The target is a DUF2188 domain-containing protein from Pseudomonadaceae, possibly a single domain of it. The site spans several strands and neighboring loops.

Target sequence: MAELTVRVRCASGGLYVATIPGTKHRATSTQDSRAAARAVARKLYEGAESITATLFSHDGTDVELWHCQVEVE

Starting antibody Fv: VH: QITLKESGPTLVKPTQTLTLTCTFSGFSADEEVIGLSWIRQPPGKALEWLASIDWKDQKYYNPSLKSRLTVTKDTSKNQVVLTMTNMDPVDTATYYCARTDADIIDYWGQGTLVTVSS VL: DIQMTQSPSSLSTSVGDRVTITCRASQDSKKGVAWYQQKPGKAPKLLIYDNNMRLSGVASRFSGSGSGTDFTFTISSLQPEDVATYFCQQYHNYPRTFGQGTKLEIK

Folding the sequences together gives this model.
Amino acid sequence: MAELTVRVRCASGGLYVATIPGTKHRATSTQDSRAAARAVARKLYEGAESITATLFSHDGTDVELWHCQVEVE
Amino acid sequence: QITLKESGPTLVKPTQTLTLTCTFSGFSADEEVIGLSWIRQPPGKALEWLASIDWKDQKYYNPSLKSRLTVTKDTSKNQVVLTMTNMDPVDTATYYCARTDADIIDYWGQGTLVTVSS
Amino acid sequence: DIQMTQSPSSLSTSVGDRVTITCRASQDSKKGVAWYQQKPGKAPKLLIYDNNMRLSGVASRFSGSGSGTDFTFTISSLQPEDVATYFCQQYHNYPRTFGQGTKLEIK
């Protein structure tokens, strides 16, 4: 079980951009913030069996923090 | 590998214009939510933010220095350029280029010391 | 403008001690506060972002806390390699502003 925090921002035009600060890992989604967060986590853990993403911080700004739990064999 | 490196003159005379170039690699300045910032630090003193330029080419300047500063970027060359006019000895500092990721500064260049002296 | 007031300005303590550094923002810093470590002759290094989020690869003895206007950075057990100057930074508003720094030394 691996865990990480993914930072997601909605850019203009409805694009959700997920990044992990201090890395170059990023992914985008036009679907929603959760999809963007899951996509970056999958890039980081290519062998992932499952990825659970939970929103845990949204403090009235355009940035969200998503907690990802990653099961890797 | 994300890297940033500042280049330009290390010695400038008072009243001259300073031009610093930041050359970076490992990312594009057009990536959504990515920005570049210039920060300086006089010897033994606090960091002072100077200017930023974001992925949409929006520019932000420290209001106390705004009349003296210009920031531009050239995405095809992976460069950001800072111009600061009318240099004075109090502007002697290490000048840093830095990457921002949705407002967080996560990578810094090594910095370049610029001395302003007669 | 959001001013960041950092205290103490310097601190001399022993290996193994708990270190606490505070920053106060002149107004609510909703996007949060970052904490940087700067060793002599080096660029700053990000340790903590969004008040309490430790960057990957940063030792677990470093932590951050606080919200609103009052923020705290803690080293739970000081190590010799932690000798540095530490800065807070707000990124809620422009201009971006830093605390004055805390120089940490070992007795």
């Amino acid at each position: 079980m691996a865990e990480l925090t993914v930072r997601v921002r909605c850019a203009s035009g409805g694009l959700y951009v997920a990044t992990i600060p201090g890395t170059k890992h990023r992914a985008t989604s036009t679907q929603d913030s959760r999809a963007a967060a899951r996509a970056v986590a999958r890039k980081l853990y290519e062998g992932a069996e499952s990825i659970t993403a939970t929103l845990f911080s949204h403090d009235g700004t355009d940035v969200e923090l998503w907690h990802c739990q990653v099961e890797v064999e | 590998q994300i890297t940033l490196k500042e280049s330009g003159p290390t010695l400038v005379k008072p009243t001259q214009t300073l031009t610093l170039t930041c050359t970076f690699s490992g990312f594009s300045a057009d990536e959504e939510v990515i920005g570049l910032s210039w920060i300086r630090q006089p010897p033994g003193k606090a960091l002072e933010w100077l200017a930023s330029i974001d992925w949409k080419d929006q520019k932000y300047y420290n209001p106390s220095l705004k009349s003296r500063l210009t920031v531009t970027k050239d995405t095809s060359k992976n460069q950001v350029v800072l111009t600061m006019t009318n240099m004075d000895p109090v502007d002697t500092a290490t000048y840093y280029c830095a990457r921002t990721d949705a407002d967080i500064i996560d990578y810094w260049g090594q910095g370049t010391l610029v001395t302003v002296s007669s | 403008d959001i001013q960041m007031t950092q205290s103490p300005s310097s601190l001399s303590t022993s290996v193994g001690d708990r270190v606490t550094i505070t920053c106060r923002a002149s107004q609510d810093s909703k996007k949060g506060v970052a904490w940087y470590q700067q060793k002599p002759g080096k660029a700053p290094k990000l340790l903590i972002y969004d008040n309490n989020m430790r960057l990957s690869g940063v030792a677990s003895r470093f932590s951050g806390s606080g919200s609103g206007t009052d923020f705290t950075f803690t080293i739970s057990s000081l190590q010799p390699e932690d000798v540095a100057t530490y800065f807070c930074q707000q990124y809620h508003n422009y201009p971006r502003t830093f605390g004055q720094g805390t120089k940490l030394e070992i007795k």

The strands present charged R7, R9 and R26 alongside V17, T19 and L65, while the loops supply P21 to K24, D59 to T61, and V63. Antibody residues are marked HC (heavy chain) or LC (light chain) and numbered sequentially along each chain, without an antibody numbering scheme; unmarked residues are the target's. All structures and outcomes here are computed, and real binding may differ. Each candidate is built from the incumbent, the best design so far, and compared with it.

What follows from HC D101->Q, HC I104->D and LC L55->I? In CDR-H3, HC D101 hydrogen-bonds to T19 and HC I104 rests against R7 and P21; in CDR-L2, LC L55 touches P21 and G22.

Prediction: The modelled interface deteriorates sharply, and no reliable pose emerges. A charge beside nonpolar P21 may be costly, though the three swaps cannot be separated.

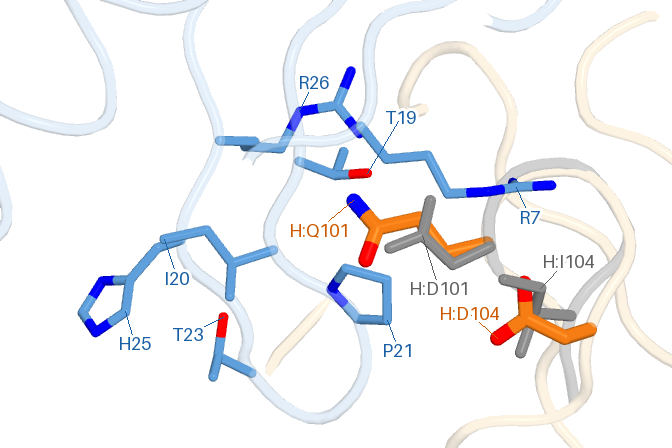
HC D101->Q and HC I104->D overlaid on the starting pose, with old side chains gray, new ones orange, and target residues including R7, T19 and P21 blue. Here and below, any dashes link polar atoms that lie close in one sampled model; the text counts only contacts that most of the models share.

How do HC A102->Q and LC M53->I fare? HC A102 in CDR-H3 touches R9 and hydrogen-bonds through its backbone to R7; LC M53 in CDR-L2 lies against T5 and L65.

Prediction: The pair is computed to be strongly favorable and gives the new incumbent. HC Q102 keeps alanine's contacts, packs against R7, and adds hydrogen bonds to T19 and the R7 backbone. LC I53 touches only T5. The glutamine plausibly fills unused space, although its share is not isolated.

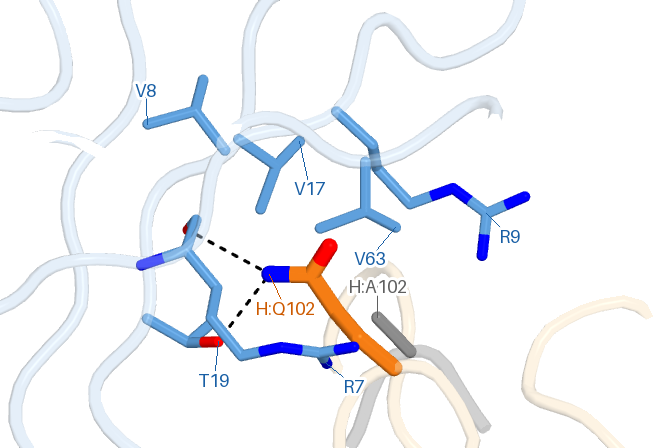
HC A102->Q among R7, R9 and T19.

What does LC K30->H do in CDR-L1, where the lysine only grazes D59 and T61?

Prediction: Predicted binding is greatly reduced. The histidine brushes D59, while neighboring LC K31 trades its T61 contact and D62 salt bridge for packing against D59. The salt bridge from HC E31 to R26 also disappears, so the cost may be indirect.

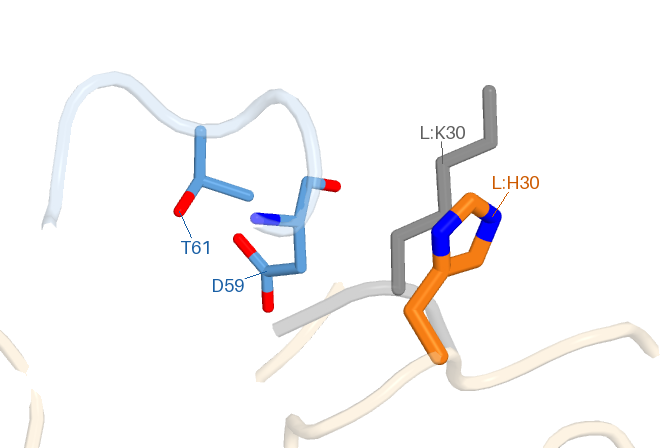
LC K30->H beside D59 and T61.

What happens with HC Q102->M, given that the glutamine packs against R7 and R9 and hydrogen-bonds to R7 and T19?

Prediction: This swap is predicted to stabilize the complex and is carried forward. Methionine gives up the side-chain hydrogen bonds, keeps its backbone bond to R7, and nestles among R7, V8, R9, T19 and V63. Valines and the hydrocarbon stems of arginines apparently make this spot more receptive to flexible nonpolar packing than to an amide.

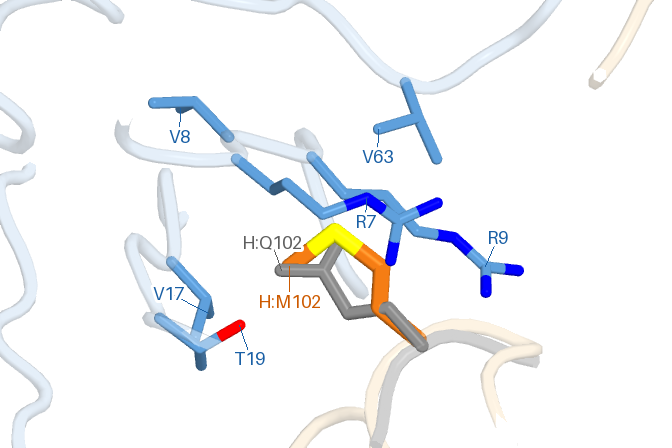
HC Q102->M with R7, V8, R9, T19 and V63.

How does CDR-H3 respond to HC D103->Y, HC D106->L and HC Y107->L? HC D103 sits near the like-charged D62. The other two touch G22 and hydrogen-bond to its backbone, with HC D106 also meeting P21.

Prediction: The predicted effect is strongly negative, leaving no dependable pose. Leucine side chains cannot hydrogen-bond to G22, which may outweigh any relief of charge repulsion.

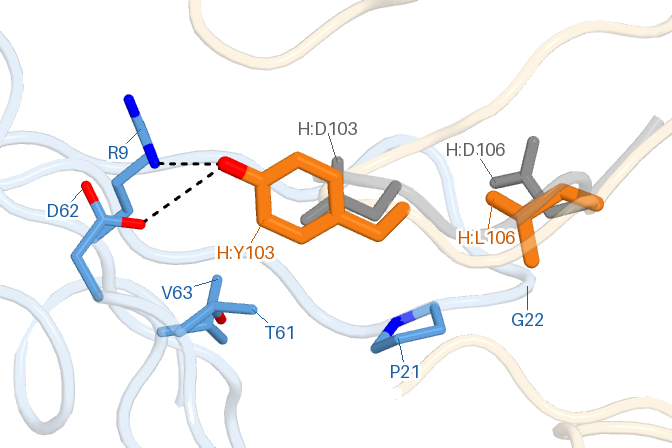
HC D106->L and HC D103->Y near R9, P21, G22 and D62.

What comes of HC D101->E, LC G32->T and LC Y49->I? HC D101 hydrogen-bonds to T19 and R7, LC G32 in CDR-L1 has no persistent contact, and framework residue LC Y49 leans on R7 and P21.

Prediction: The candidate is computed to be highly unfavorable. HC E101 reaches R26 for a salt bridge but loses those hydrogen bonds, LC I49 lets go of R7, and LC T32 stays unengaged. Contacts with T23 and K24 vanish too, suggesting that the longer acid or the missing ring disturbs the wider fit.

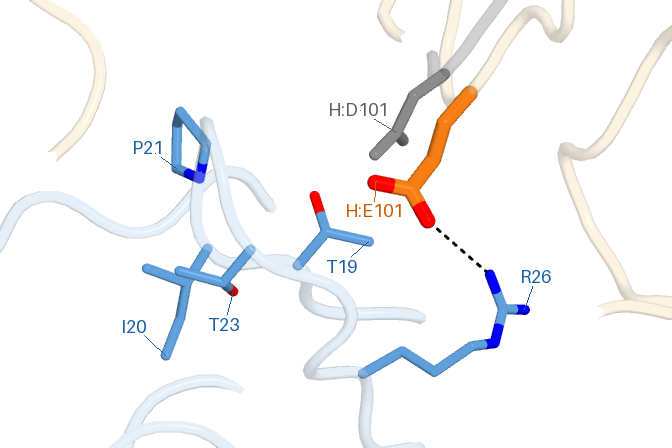
HC D101->E near T19, T23 and R26.

Where do HC G26->D, LC K31->L and LC D50->M lead? HC G26 in CDR-H1 skims K24. LC K31 touches T61 and pairs with D62, while LC D50 in CDR-L2 touches L65 and pairs with R7.

Prediction: Predicted binding is essentially unchanged, so the incumbent stays. HC D26 still skims K24 and LC L31 disengages, but LC M50 packs against D59 and L65, LC Y91 hydrogen-bonds to D59, and LC I53 reaches F56. These gains may offset the lost salt bridges.

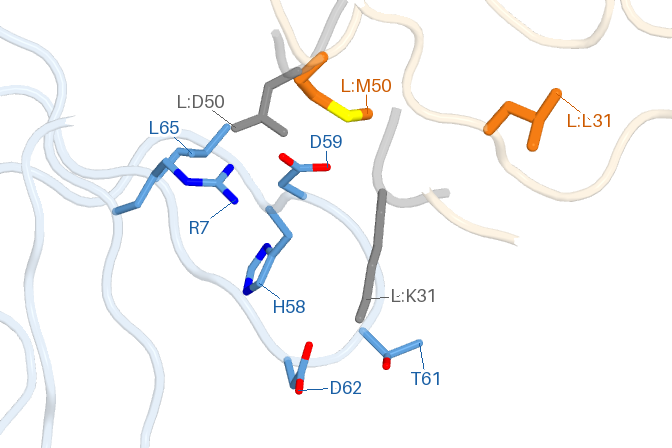
LC D50->M and LC K31->L with R7, D59, D62 and L65.

What is the effect of HC M102->F with LC K31->H? The methionine sits among R7, V8, R9, T19 and V63, and the lysine engages T61 and D62.

Prediction: Together they are predicted to destabilize the complex severely, and the antibody cannot be placed with confidence. A rigid ring may not fit where methionine bends, though the histidine could contribute.

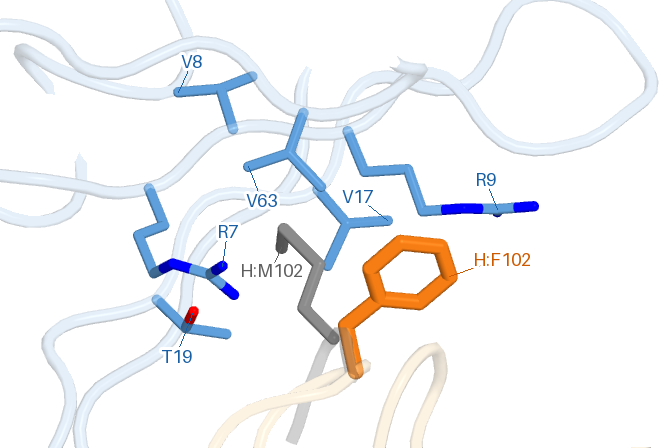
HC M102->F among R7, R9, T19 and V63.

How do HC D103->S and HC Y107->H play out? The aspartate lies near D62, and the tyrosine rests on G22 and hydrogen-bonds to its backbone.

Prediction: The modelled interface deteriorates greatly. HC S103 finds no lasting partner, and HC H107 touches G22 without the hydrogen bond. HC E31 also loses its R26 salt bridge. The missing G22 bond is a plausible cause, but the serine cannot be cleared.

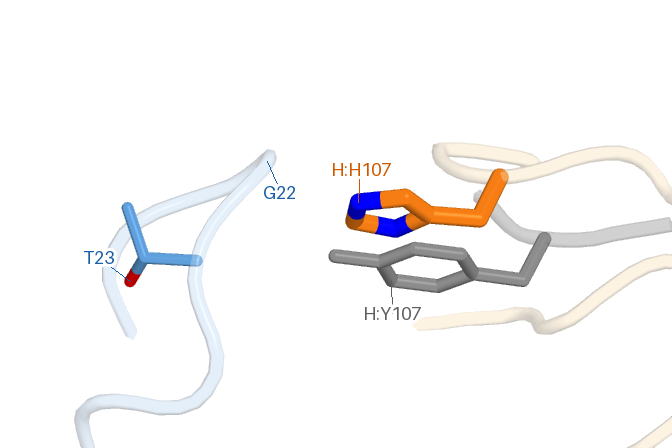
HC Y107->H beside G22 and T23.

What results from HC I104->F, HC D106->L and HC Y107->T? The isoleucine contacts R7 and P21, while the other two hydrogen-bond to the G22 backbone.

Prediction: Predicted binding is reduced. HC F104 retains both partners, but HC L106 touches only P21 and HC T107 loses contact. HC D101 exchanges its T19 hydrogen bond for new links to R7 and R9. A looser hold on G22, T23 and K24 probably accounts for the decline.

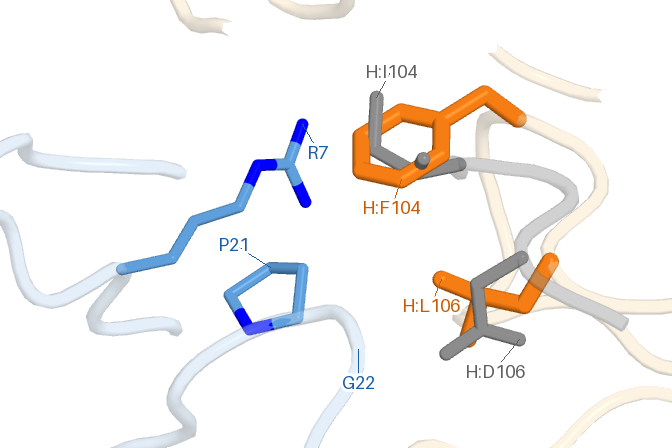
HC D106->L and HC I104->F with R7, P21 and G22.

What do HC E31->D, HC V33->F and HC I104->L bring? In CDR-H1, HC E31 forms a salt bridge with R26 and HC V33 touches R9 and V17; HC I104 meets R7 and P21.

Prediction: The predicted effect is positive, and this candidate becomes the incumbent. HC F33 spreads across R9, C10, A11 and V17. HC D31 touches R26 without the salt bridge, HC L104 keeps the same partners, and HC D103 pairs with R9. Broader coverage of the strands by the ring is a likely, though unisolated, reason.

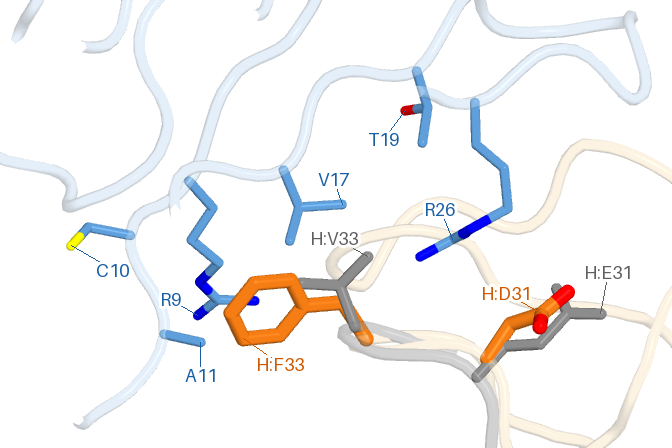
HC V33->F and HC E31->D with R9, C10, A11, V17 and R26.

How does the complex take HC F33->I and HC R99->T? The ring covers R9 to A11 and V17, and HC R99 in CDR-H3 hydrogen-bonds to the T23 backbone.

Prediction: The combination is computed to be very unfavorable and yields no trustworthy pose. Isoleucine offers less surface and threonine is probably too short to reach T23; either could matter.

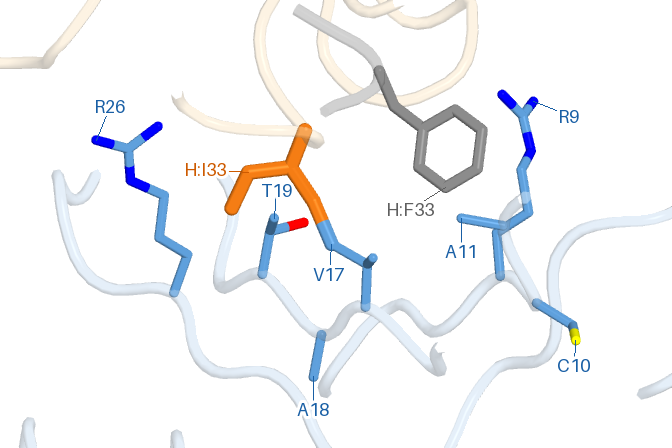
HC F33->I near R9, A11 and V17.

What about HC E32->R with LC Y49->F? HC E32 in CDR-H1 touches A11 and V17 and hydrogen-bonds through its backbone to R26; LC Y49 contacts R7 and P21.

Prediction: The predicted effect is roughly neutral, and neither swap is kept. HC R32 touches L15 and V17 and preserves the R26 bond, while LC F49 packs as tyrosine does. A backbone bond can survive charge reversal, and the tyrosine hydroxyl appears dispensable.

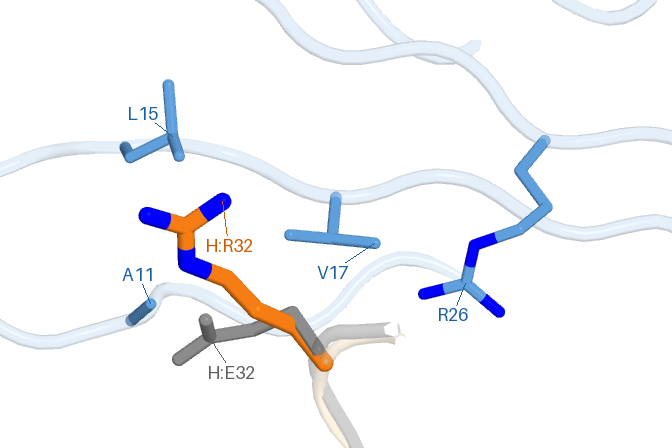
HC E32->R with A11, L15, V17 and R26.

What changes with HC F33->V and HC M102->L? The phenylalanine spans R9 to A11 and V17; the methionine contacts R7 to R9, V17 and V63.

Prediction: Predicted binding is much reduced. HC V33 gives up C10 and A11, and HC L102 keeps only R9 and V63, losing the backbone bond to R7. Both swaps thin the packing on the strands, which likely explains the drop.

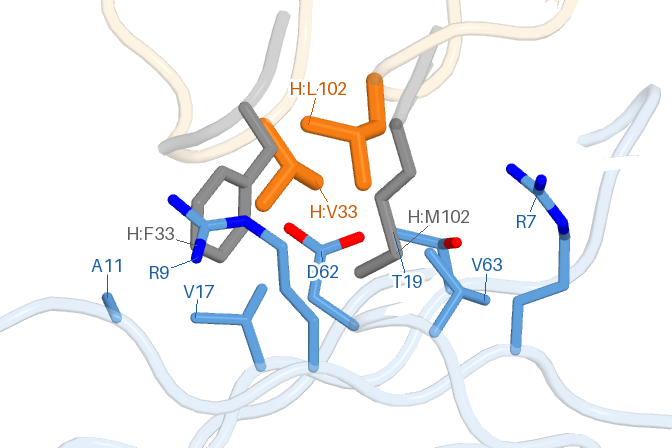
HC M102->L and HC F33->V with R7, R9, A11, V17 and V63.

How do HC T100->A and LC D50->L compare with the incumbent? HC T100 in CDR-H3 has no regular target contact, while LC D50 pairs with R7 and touches L65.

Prediction: The modelled interface improves, and both swaps are kept. LC L50 packs against D59 and L65, and LC K31 gains a salt bridge and a backbone hydrogen bond with D59. Removing an acid near D59 may let that loop settle against the light chain. HC A100 remains out of contact, so the contacts do not explain any part it plays.

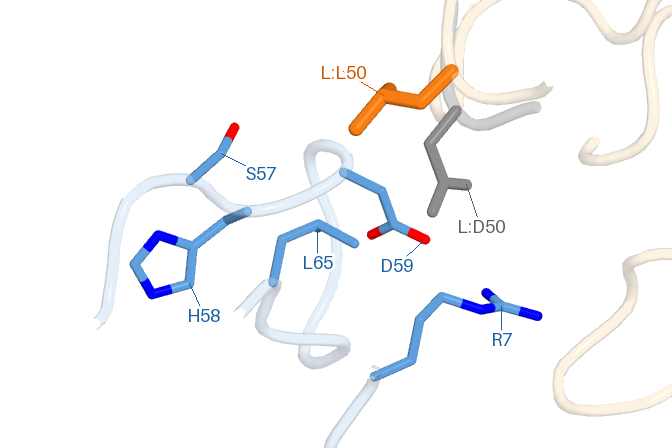
LC D50->L with R7, D59 and L65.

This candidate is the best overall: VH: QITLKESGPTLVKPTQTLTLTCTFSGFSADDEFIGLSWIRQPPGKALEWLASIDWKDQKYYNPSLKSRLTVTKDTSKNQVVLTMTNMDPVDTATYYCARADMDLIDYWGQGTLVTVSS VL: DIQMTQSPSSLSTSVGDRVTITCRASQDSKKGVAWYQQKPGKAPKLLIYLNNIRLSGVASRFSGSGSGTDFTFTISSLQPEDVATYFCQQYHNYPRTFGQGTKLEIK

It carries HC E31->D, HC V33->F, HC T100->A, HC A102->M, HC I104->L, LC D50->L and LC M53->I. Its interface is confidently modelled, and predicted binding is greatly improved over the start.

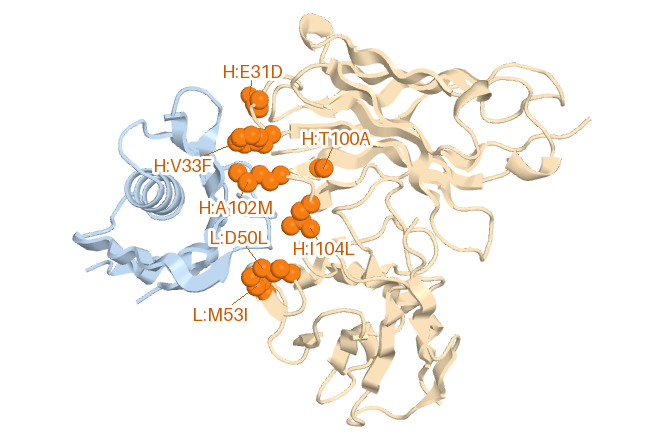
The final complex, with the target pale blue, the binder pale orange, and side chains that differ from the start as orange spheres.

The predictions favor nonpolar packing across the target's strands: flexible methionine at HC 102, the only gain traced to a single swap, a broad ring at HC 33, and an aliphatic residue at HC 104 with an aromatic at LC 49 against R7 and P21. Around this core they favor well-placed hydrogen bonds, from HC D101 to T19, HC R99 to T23, and HC D106 and HC Y107 to G22. Near D59, the preferred arrangement has leucine at LC 50 and lysines at LC 30 and LC 31.

The predictions argue against histidine at LC 30 and, on the weaker evidence of combined swaps, against a ring or branch at HC 102, an acid at HC 104, and a longer side chain at HC 101. Some salt bridges can be traded for packing, but every candidate that replaces a side chain bonded to the backbone of G22 or T23 is computed to be unfavorable.